The surface that this nanobody covered on the Arabidopsis E3 ubiquitin-protein ligase RKP was a patch of strands and loops, with exposed aromatic side chains set among charged and polar ones. All complexes described here were modeled, so every outcome is a prediction and not a measurement.

Target sequence: KLHGDLDVSVSQREGISVVHHGVGPPIVGLEEFSICGDIRIVKPPLVLESLALFSSARANACIWKGKWMYEVALETSGIQQLGWATLACPFTDQKGVGDADDSYAFDGRRVSKWNKEAEPYGQSWVAGDVIGCCIDLNCDEIYFYRNGVSLGAAFTGIRKLGPGFGYYPAISLSQGERCELNFGAYPF

Starting nanobody: QVQLQESGGGLVQAGGSLRLSCTTSGFYFSHYAFSWFRQAPGEEREFVGAISWSGGETDYADSVKGRFTISRDNAKNTFYLQMNSLKTEDTAVYYCAADRGLEYYHSDEYDYWGQGTQVTVSS

Computed backbone of the complex, before any changes:
């Protein structure tokens, strides 16, 4: 479930793939053709494990206006970079979410936010935590939550994109890291 | 392709100083923690010191605390080991290592390693 702006959240819950503020299939999942590295889906629903030293993936849906939220349930507590990226954001064996101008990430192992460079942000995470990843394109802000508690605005004045060119949920995982993604298939 | 290359080794008198450099290429440097290890002939490779990805934390083996200092220069993609008050027991091949998945550790589980540089401390 994508939480926040009612228009976006309602559309996601109803499985609508196209709205004025975003593009995607009725039920949001991973864009498997664009995975960088090696990610195994351990079990349905979307439980991911990185088998490579560094792996990245993005969802198959995006928005360019309104509010959107997804959740990451951490099964491990190491280095993960959770956030938002454009379709054009390059993922390589060295660069993932937050390592280019057009992506933004929270990393609770290093307690930092990433947009090309790190800045202190948030709280350390542990296995079992649920991280909320929110984008608010009405205010051009990105926020994160830990176990339902706001960590505050991580990024403000985020790069604006034109209609049809939006931000996708995106994650990067160090080797052996595991998490479960909830794009709105079940309650937050 | 990622690479680590040590330099600055050589022969030095006991009580002297030496600075080792590890120049990296192909890394997104700011994500990585870095460490120095050493190996004397016939011995296991041992931890010397480490510096966190942010540079805010360092750690050292007890045998070198107060004498050795590790540092990093993100602008030059290089990290260093300043060795002071050298002892003959410091004679070894010194290796640099890098890891994104570890903060810094005493074990040799690092993902990437240099080829080593010889340091010889004469009495």
């Amino acid at each position: 479930k994508l939480h926040g702006d009612l228009d976006v959240s309602v559309s996601q819950r109803e499985g609508i793939s196209v709205v004025h503020h975003g593009v995607g299939p009725p039920i949001v999942g991973l864009e498997e053709f664009s995975i960088c590295g090696d990610i195994r889906i351990v079990k349905p629903p979307l439980v991911l494990e990185s088998l490579a030293l560094f792996s990245s993936a993005r969802a198959n849906a995006c928005i360019w206006k309104g509010k959107w939220m997804y959740e990451v349930a951490l099964e491990t507590s190491g280095i993960q970079q959770l956030g938002w990226a454009t379709l054009a954001c390059p993922f390589t064996d060295q660069k993932g979410v937050g390592d280019a101008d057009d992506s933004y990430a929270f990393d609770g192992r290093r307690v930092s936010k990433w947009n090309k460079e790190a800045e202190p942000y948030g709280q350390s995470w542990v296995a079992g935590d649920v991280i909320g990843c929110c984008i608010d394109l009405n205010c051009d802000e990105i926020y994160f939550y830990r176990n339902g508690v706001s960590l505050g605005a991580a990024f403000t004045g985020i790069r604006k994109l034109g209609p049809g060119f939006g931000y996708y949920p995106a994650i990067s995982l160090s080797q052996g890291e595991r998490c479960e993604l909830n794009f709105g298939a079940y309650p937050f | 392709q990622v690479q680590l290359q040590e330099s600055g080794g050589g022969l030095v008198q006991a009580g002297g100083s030496l600075r080792l450099s590890c120049t990296t290429s192909g890394f997104y440097f700011s994500h990585y923690a870095f460490s120095w290890f050493r190996q004397a002939p016939g011995e296991e490779r041992e931890f010397v010191g480490a510096i966190s990805w942010s540079g805010g934390e360092t750690d050292y083996a007890d045998s070198v605390k107060g004498r050795f200092t590790i540092s990093r220069d993100n602008a030059k993609n290089t990290f260093y080991l300043q060795m002071n008050s050298l002892k003959t027991e410091d004679t070894a091949v010194y290796y640099c290592a890098a890891d994104r998945g570890l903060e810094y550790y005493h074990s040799d589980e690092y993902d990437y390693w240099g080829q080593g540089t010889q340091v010889t401390v004469s009495s």

Numbering runs sequentially along each chain, not by an antibody scheme. Initially, CDR1 residues Y28, H31 and Y32 lay across target Q94, K95, D99, R110 and W114, while W53 in CDR2 rested on target R110, W114 and A118. In CDR3, R100 reached target F54, Q81 and Q94, E103 formed a salt bridge with target R109, and D111 touched target L53. Each mutant was built from and compared with the best design so far, called the template.

## Mutant 1: S30K/D108S

S30K in CDR1 with D108S in CDR3 ranked about the same as the starting design, which remained the template. S30 had only grazed target W114 and E117. The longer lysine lay against W114, hydrogen bonded to the target K116 backbone and formed a salt bridge with E117. Position 108 made no lasting contact, but binder R100 gained a salt bridge to target D99, and binder L102 met target I79. These added contacts brought no net benefit.

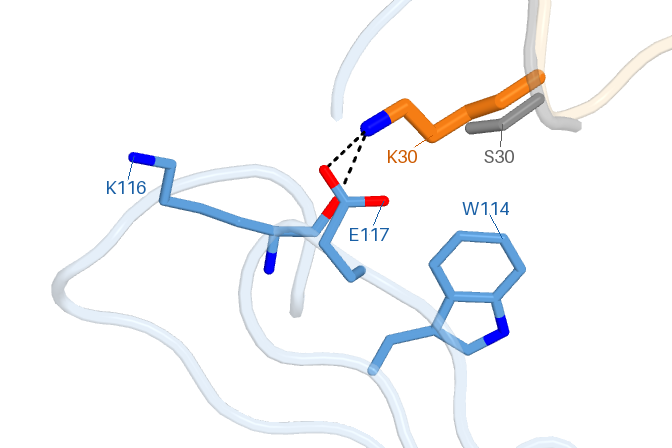
S30K beside target W114, K116 and E117, with the old side chain gray, the new one orange and target residues blue. These views use one predicted model apiece and draw its polar contacts as dashes; the description keeps to bonds found in a majority of the models.

## Mutant 2: Y28N/R100W

Y28N/R100W ranked slightly better and became the template. Asparagine kept the tyrosine's contacts with target Q94 and K95, lost its hydrogen bond to the K116 backbone, and gained others to D99 and the Q94 backbone. Tryptophan exchanged arginine's hydrogen bonds to target Q81 and Q94 for one to S174, covered L53 as well as F54, and removed a positive charge near R110. Either replacement could have supplied the small gain.

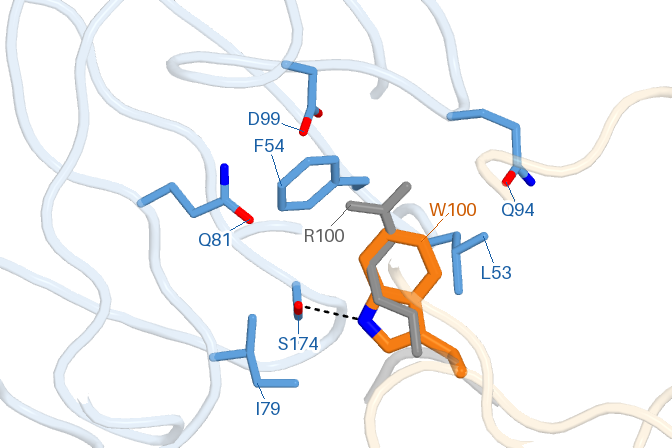
R100W among target L53, F54, Q81, Q94 and S174.

## Mutant 3: N28T/S54Y/W100R

N28T/S54Y/W100R was computed to be strongly unfavorable. The nanobody could not be placed reliably, leaving no new contacts to interpret. Since the starting design had accommodated R100, suspicion fell on the branched threonine at 28 or the bulky tyrosine at 54, a CDR2 position previously off the interface.

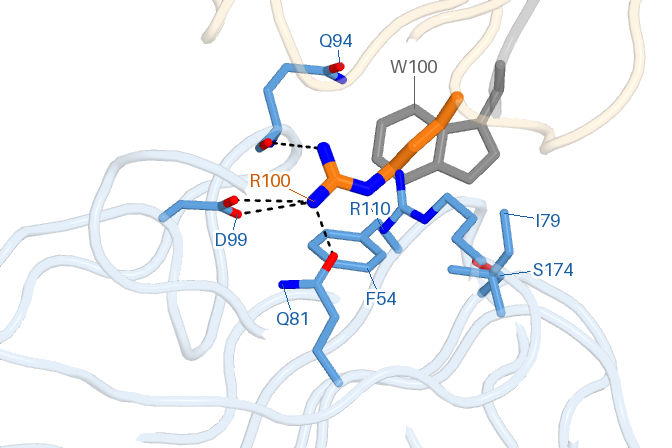
W100R with target F54, Q81, Q94, D99 and R110.

## Mutant 4: S30V/H31I

The CDR1 pair S30V/H31I ranked far worse, and its modeled position was uncertain. In the template, H31 had hydrogen bonded to target D99 and R110 while leaning on W114. An isoleucine side chain cannot make those bonds, which plausibly explained the drop, although valine may have contributed.

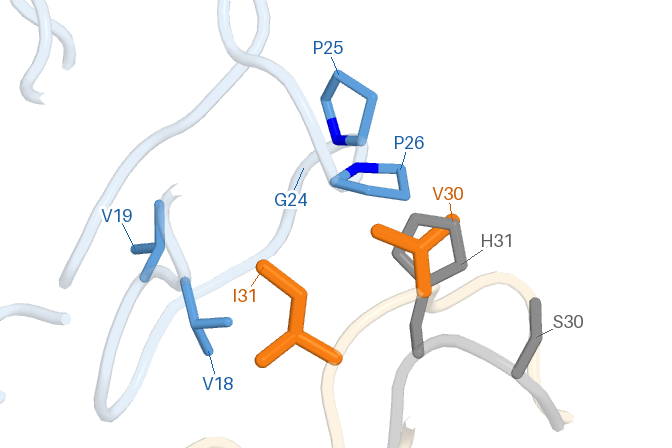
H31I and S30V, with the old binder overlaid on the new pose, near target V18, V19, G24, P25 and P26.

## Mutant 5: N28D/S107P

N28D/S107P also ranked far worse and gave no trustworthy complex. N28 had hydrogen bonded to target D99 and the Q94 backbone, whereas aspartate lacks the amide donor and might repel D99. Proline could instead have distorted CDR3, although S107 had no stable target contact. This pair could not distinguish those explanations.

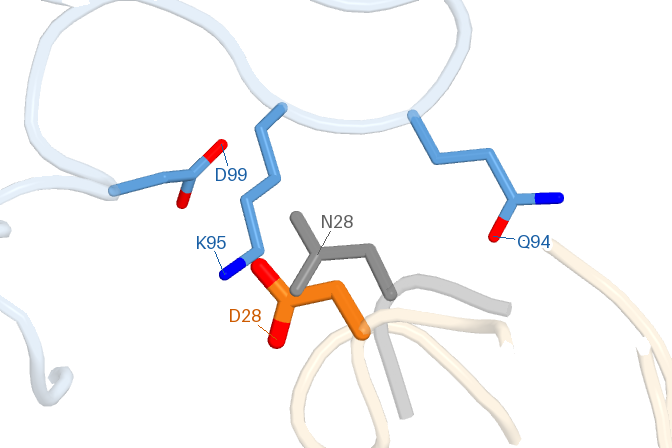
N28D next to target Q94, K95 and D99.

## Mutant 6: S30K/W100R

S30K/W100R was computed to be favorable and was carried forward. K30 again reached target W114, the K116 backbone and E117. The restored R100 gave up target L53 and S174 but recovered its hydrogen bonds to Q81 and the Q94 backbone. Binder H31 regained a backbone hydrogen bond to target R110, and binder D111 and Y112 settled against target L53.

This template differed from the start only by Y28N/S30K. Because K30 had brought no gain alongside Y28 and S108, its value may have depended on the surrounding sequence.

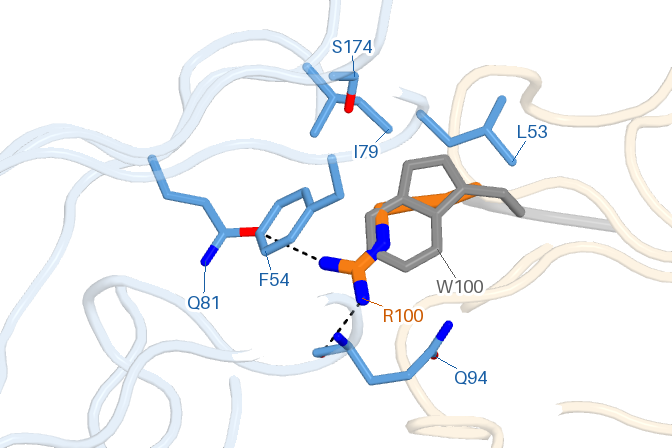
W100R shown with target L53, F54, Q81, Q94 and S174.

## Mutant 7: N28E/F34M/D59Y

N28E/F34M/D59Y ranked worse than the template. Glutamate touched target Q94 and K95 and kept the main-chain hydrogen bond to Q94, but lost asparagine's side-chain bond to that residue's backbone. Binder Y32 also stopped packing against Q94. A looser fit on this loop was a possible cause, though positions 34 in CDR1 and 59 in CDR2, both off the interface, could have acted indirectly.

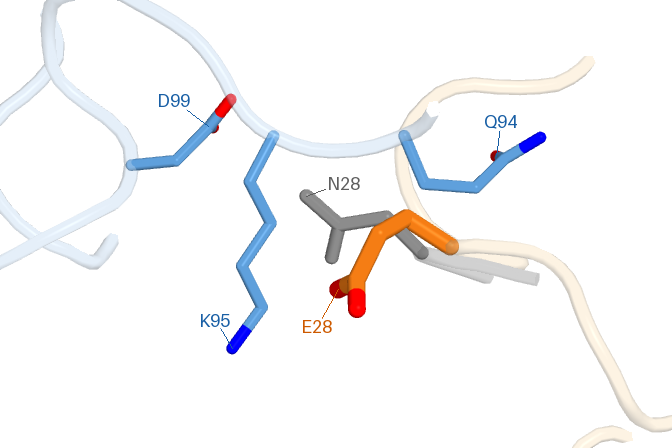
N28E beside target Q94, K95 and D99.

## Mutant 8: N28Y/F34M/D59Y

With N28Y/F34M/D59Y, the ranking was far worse. Tyrosine retained the main-chain bond to target Q94 but leaned on K95 and D99 instead. Packing was also lost between binder K30 and target W114, and between binder Y32 and target Q94. Only position 28 differed from the previous mutant, so tyrosine suited this background less than glutamate, perhaps because its ring displaced neighboring CDR1 residues.

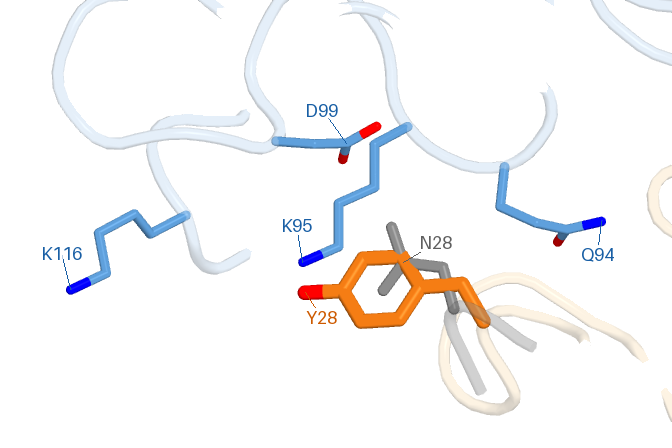
N28Y with target Q94, K95, D99 and K116.

## Mutant 9: N28Y/D99E

N28Y/D99E, which altered the binder's own D99 in CDR3, was computed to be unfavorable. Y28 spread over target Q94, K95 and D99, hydrogen bonding to the backbone of D99 rather than that of Q94. Binder R100 gained a salt bridge to target D99, while binder position 99 stayed out of contact. The contacts did not readily explain the decline, and N28 was retained.

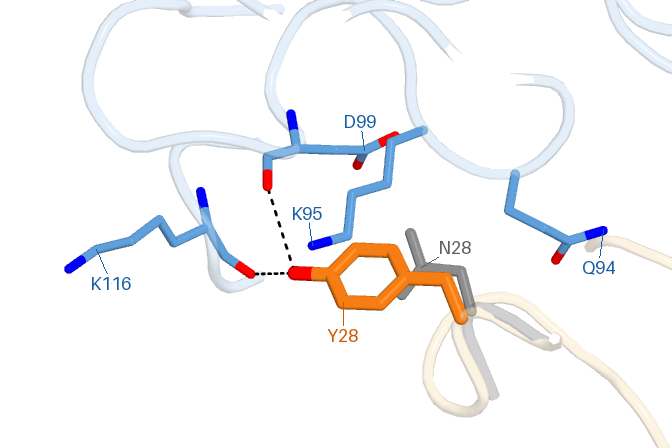
N28Y against target Q94, K95, D99 and K116.

## Mutant 10: N28D/E103K/Y105T/D108S

N28D/E103K/Y105T/D108S ranked better, and all four replacements entered the template. D28 kept the main-chain bond to target Q94 and formed a salt bridge with K95, despite lying near the negative D99. Binder K30 lost its salt bridge to target E117 and sat near the positive K95.

In CDR3, E103 had only brushed target R109, and none of the three new residues held a target contact. However, binder R100 paired with target D99 and binder L102 met target I79, as in mutant 1, which shared D108S. No single replacement could be credited, but the contrast with mutant 5 showed that D28 was acceptable in some backgrounds.

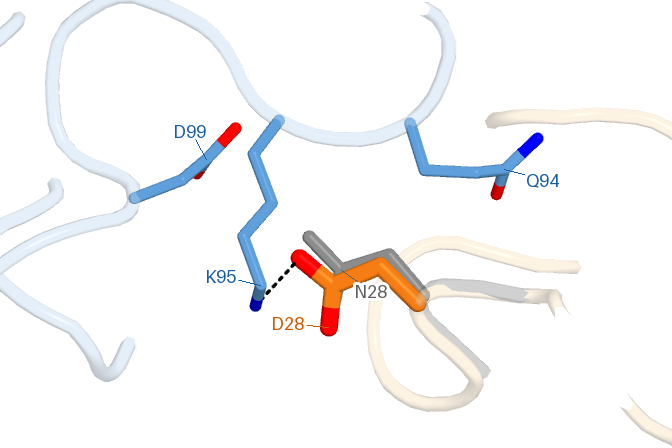
N28D among target Q94, K95 and D99.

## Mutant 11: H106S

H106S left the ranking essentially unchanged and was not kept. Neither side chain at this CDR3 position engaged RKP, which probably explained the indifference.

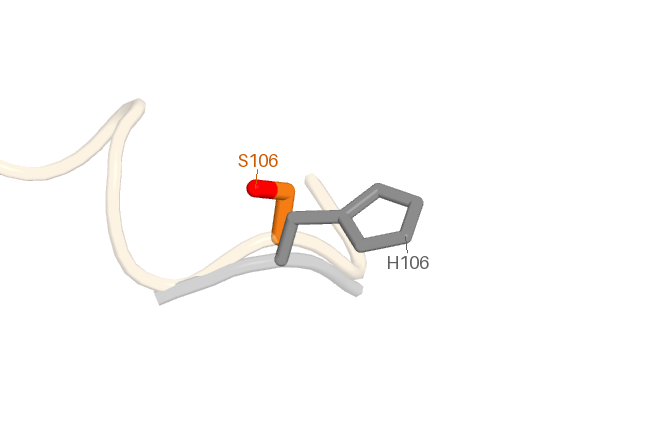
H106S, with no target residue close enough to draw.

## Mutant 12: S107P

S107P alone was computed to be neutral, so the template stood. Neither serine nor proline made a lasting target contact. This tolerance suggested that mutant 5 had suffered from D28 in that earlier setting, or from the combination, rather than from proline as such.

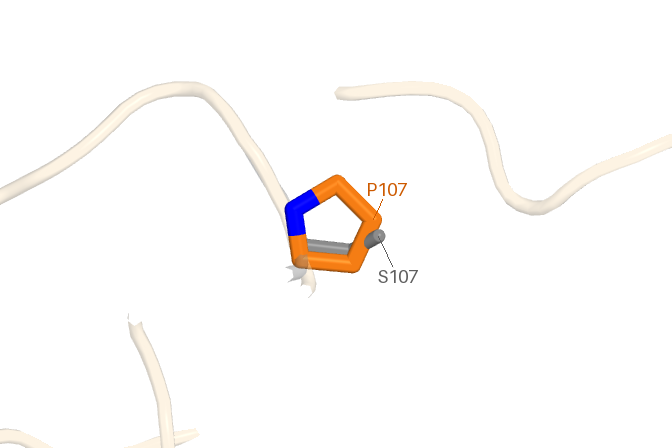
S107P, with no target residue in drawing range.

## Mutant 13: Y112M

The CDR3 replacement Y112M ranked worse. Methionine still touched target L53, but binder D111 no longer did, and binder K30 lost its hydrogen bond to the target K116 backbone. A new backbone bond from binder G26 to target Q94 evidently did not compensate. The tyrosine ring may have supported the loop arrangement in a way that flexible methionine could not.

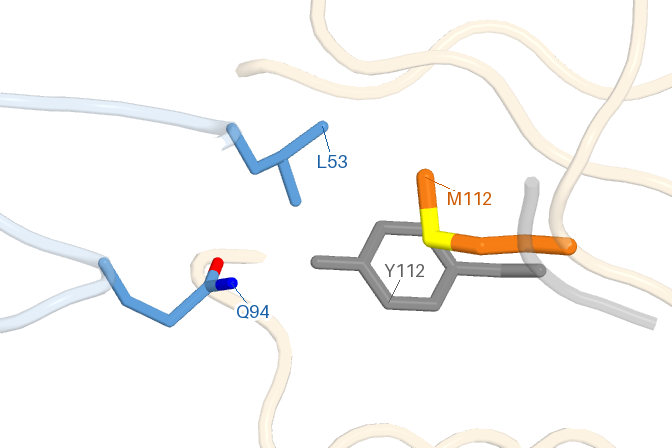
Y112M with target L53 and Q94.

## Mutant 14: K103E/H106S/S107P

K103E/H106S/S107P ranked level with the template and was set aside. None of these positions held a target contact, and glutamate did not recover the original salt bridge to target R109. Lysine at 103 therefore seemed unlikely to have driven the gain in mutant 10.

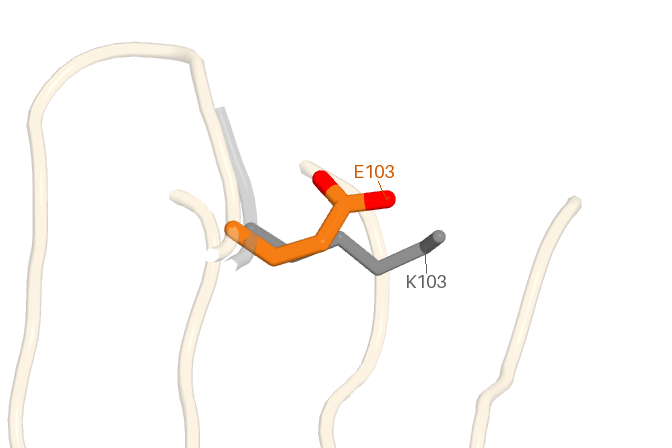
K103E, with no target residue near enough to show.

## Mutant 15: K103H/H106S/S107P

K103H/H106S/S107P likewise made no appreciable difference and was not adopted. Histidine stayed off the target, as did the other two replacements, consistent with these CDR3 positions tolerating varied chemistry.

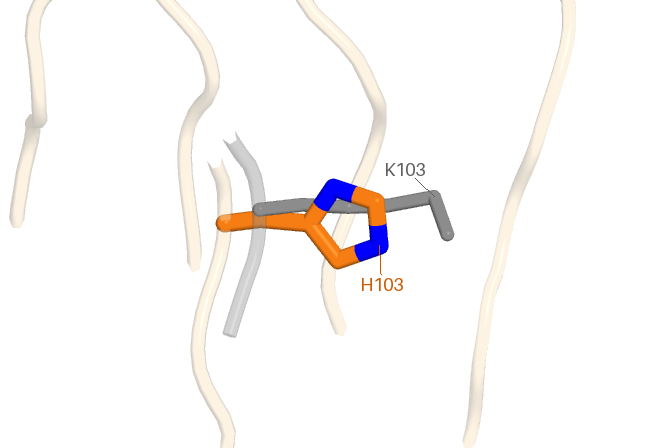
K103H, without any target residue close enough to appear.

## What the predictions favor

The best design was mutant 10, which carried Y28D/S30K/E103K/Y105T/D108S relative to the start. It ranked far better than the starting nanobody and had a confidently predicted interface.

Final sequence: QVQLQESGGGLVQAGGSLRLSCTTSGFDFKHYAFSWFRQAPGEEREFVGAISWSGGETDYADSVKGRFTISRDNAKNTFYLQMNSLKTEDTAVYYCAADRGLKYTHSSEYDYWGQGTQVTVSS

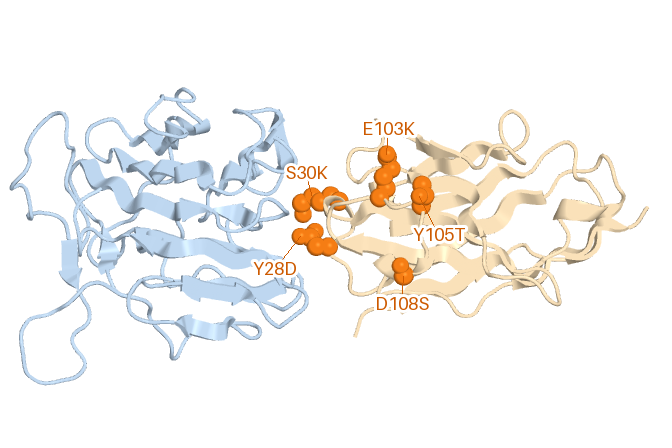
The whole final complex, with the target pale blue, the binder pale orange and side chains that differ from the start as orange spheres.

The predictions favored a polar CDR1 fitted against target Q94, K95, D99 and W114. The leading designs had a short asparagine or aspartate at 28, though aspartate depended on context, and lysine at 30 reaching target W114 and the K116 backbone. They kept H31 to hydrogen bond with target D99 and R110. Binder Y32 and W53 supplied aromatic packing but were never varied.

In CDR3, the favored arrangement had R100 lying on target F54 while bonding to Q81, Q94 and D99, although tryptophan was also accommodated there. Binder L102 covered target I79 and R109, and an aromatic Y112 sat on target L53. Positions 103, 106 and 107 offered room for variation.

The predictions argued against the hydrophobic pair at 30 and 31, methionine at 112 and, less cleanly, tyrosine, glutamate or threonine at 28. They also discouraged choosing a design merely for an extra salt bridge, since those appeared in better, unchanged and worse mutants alike.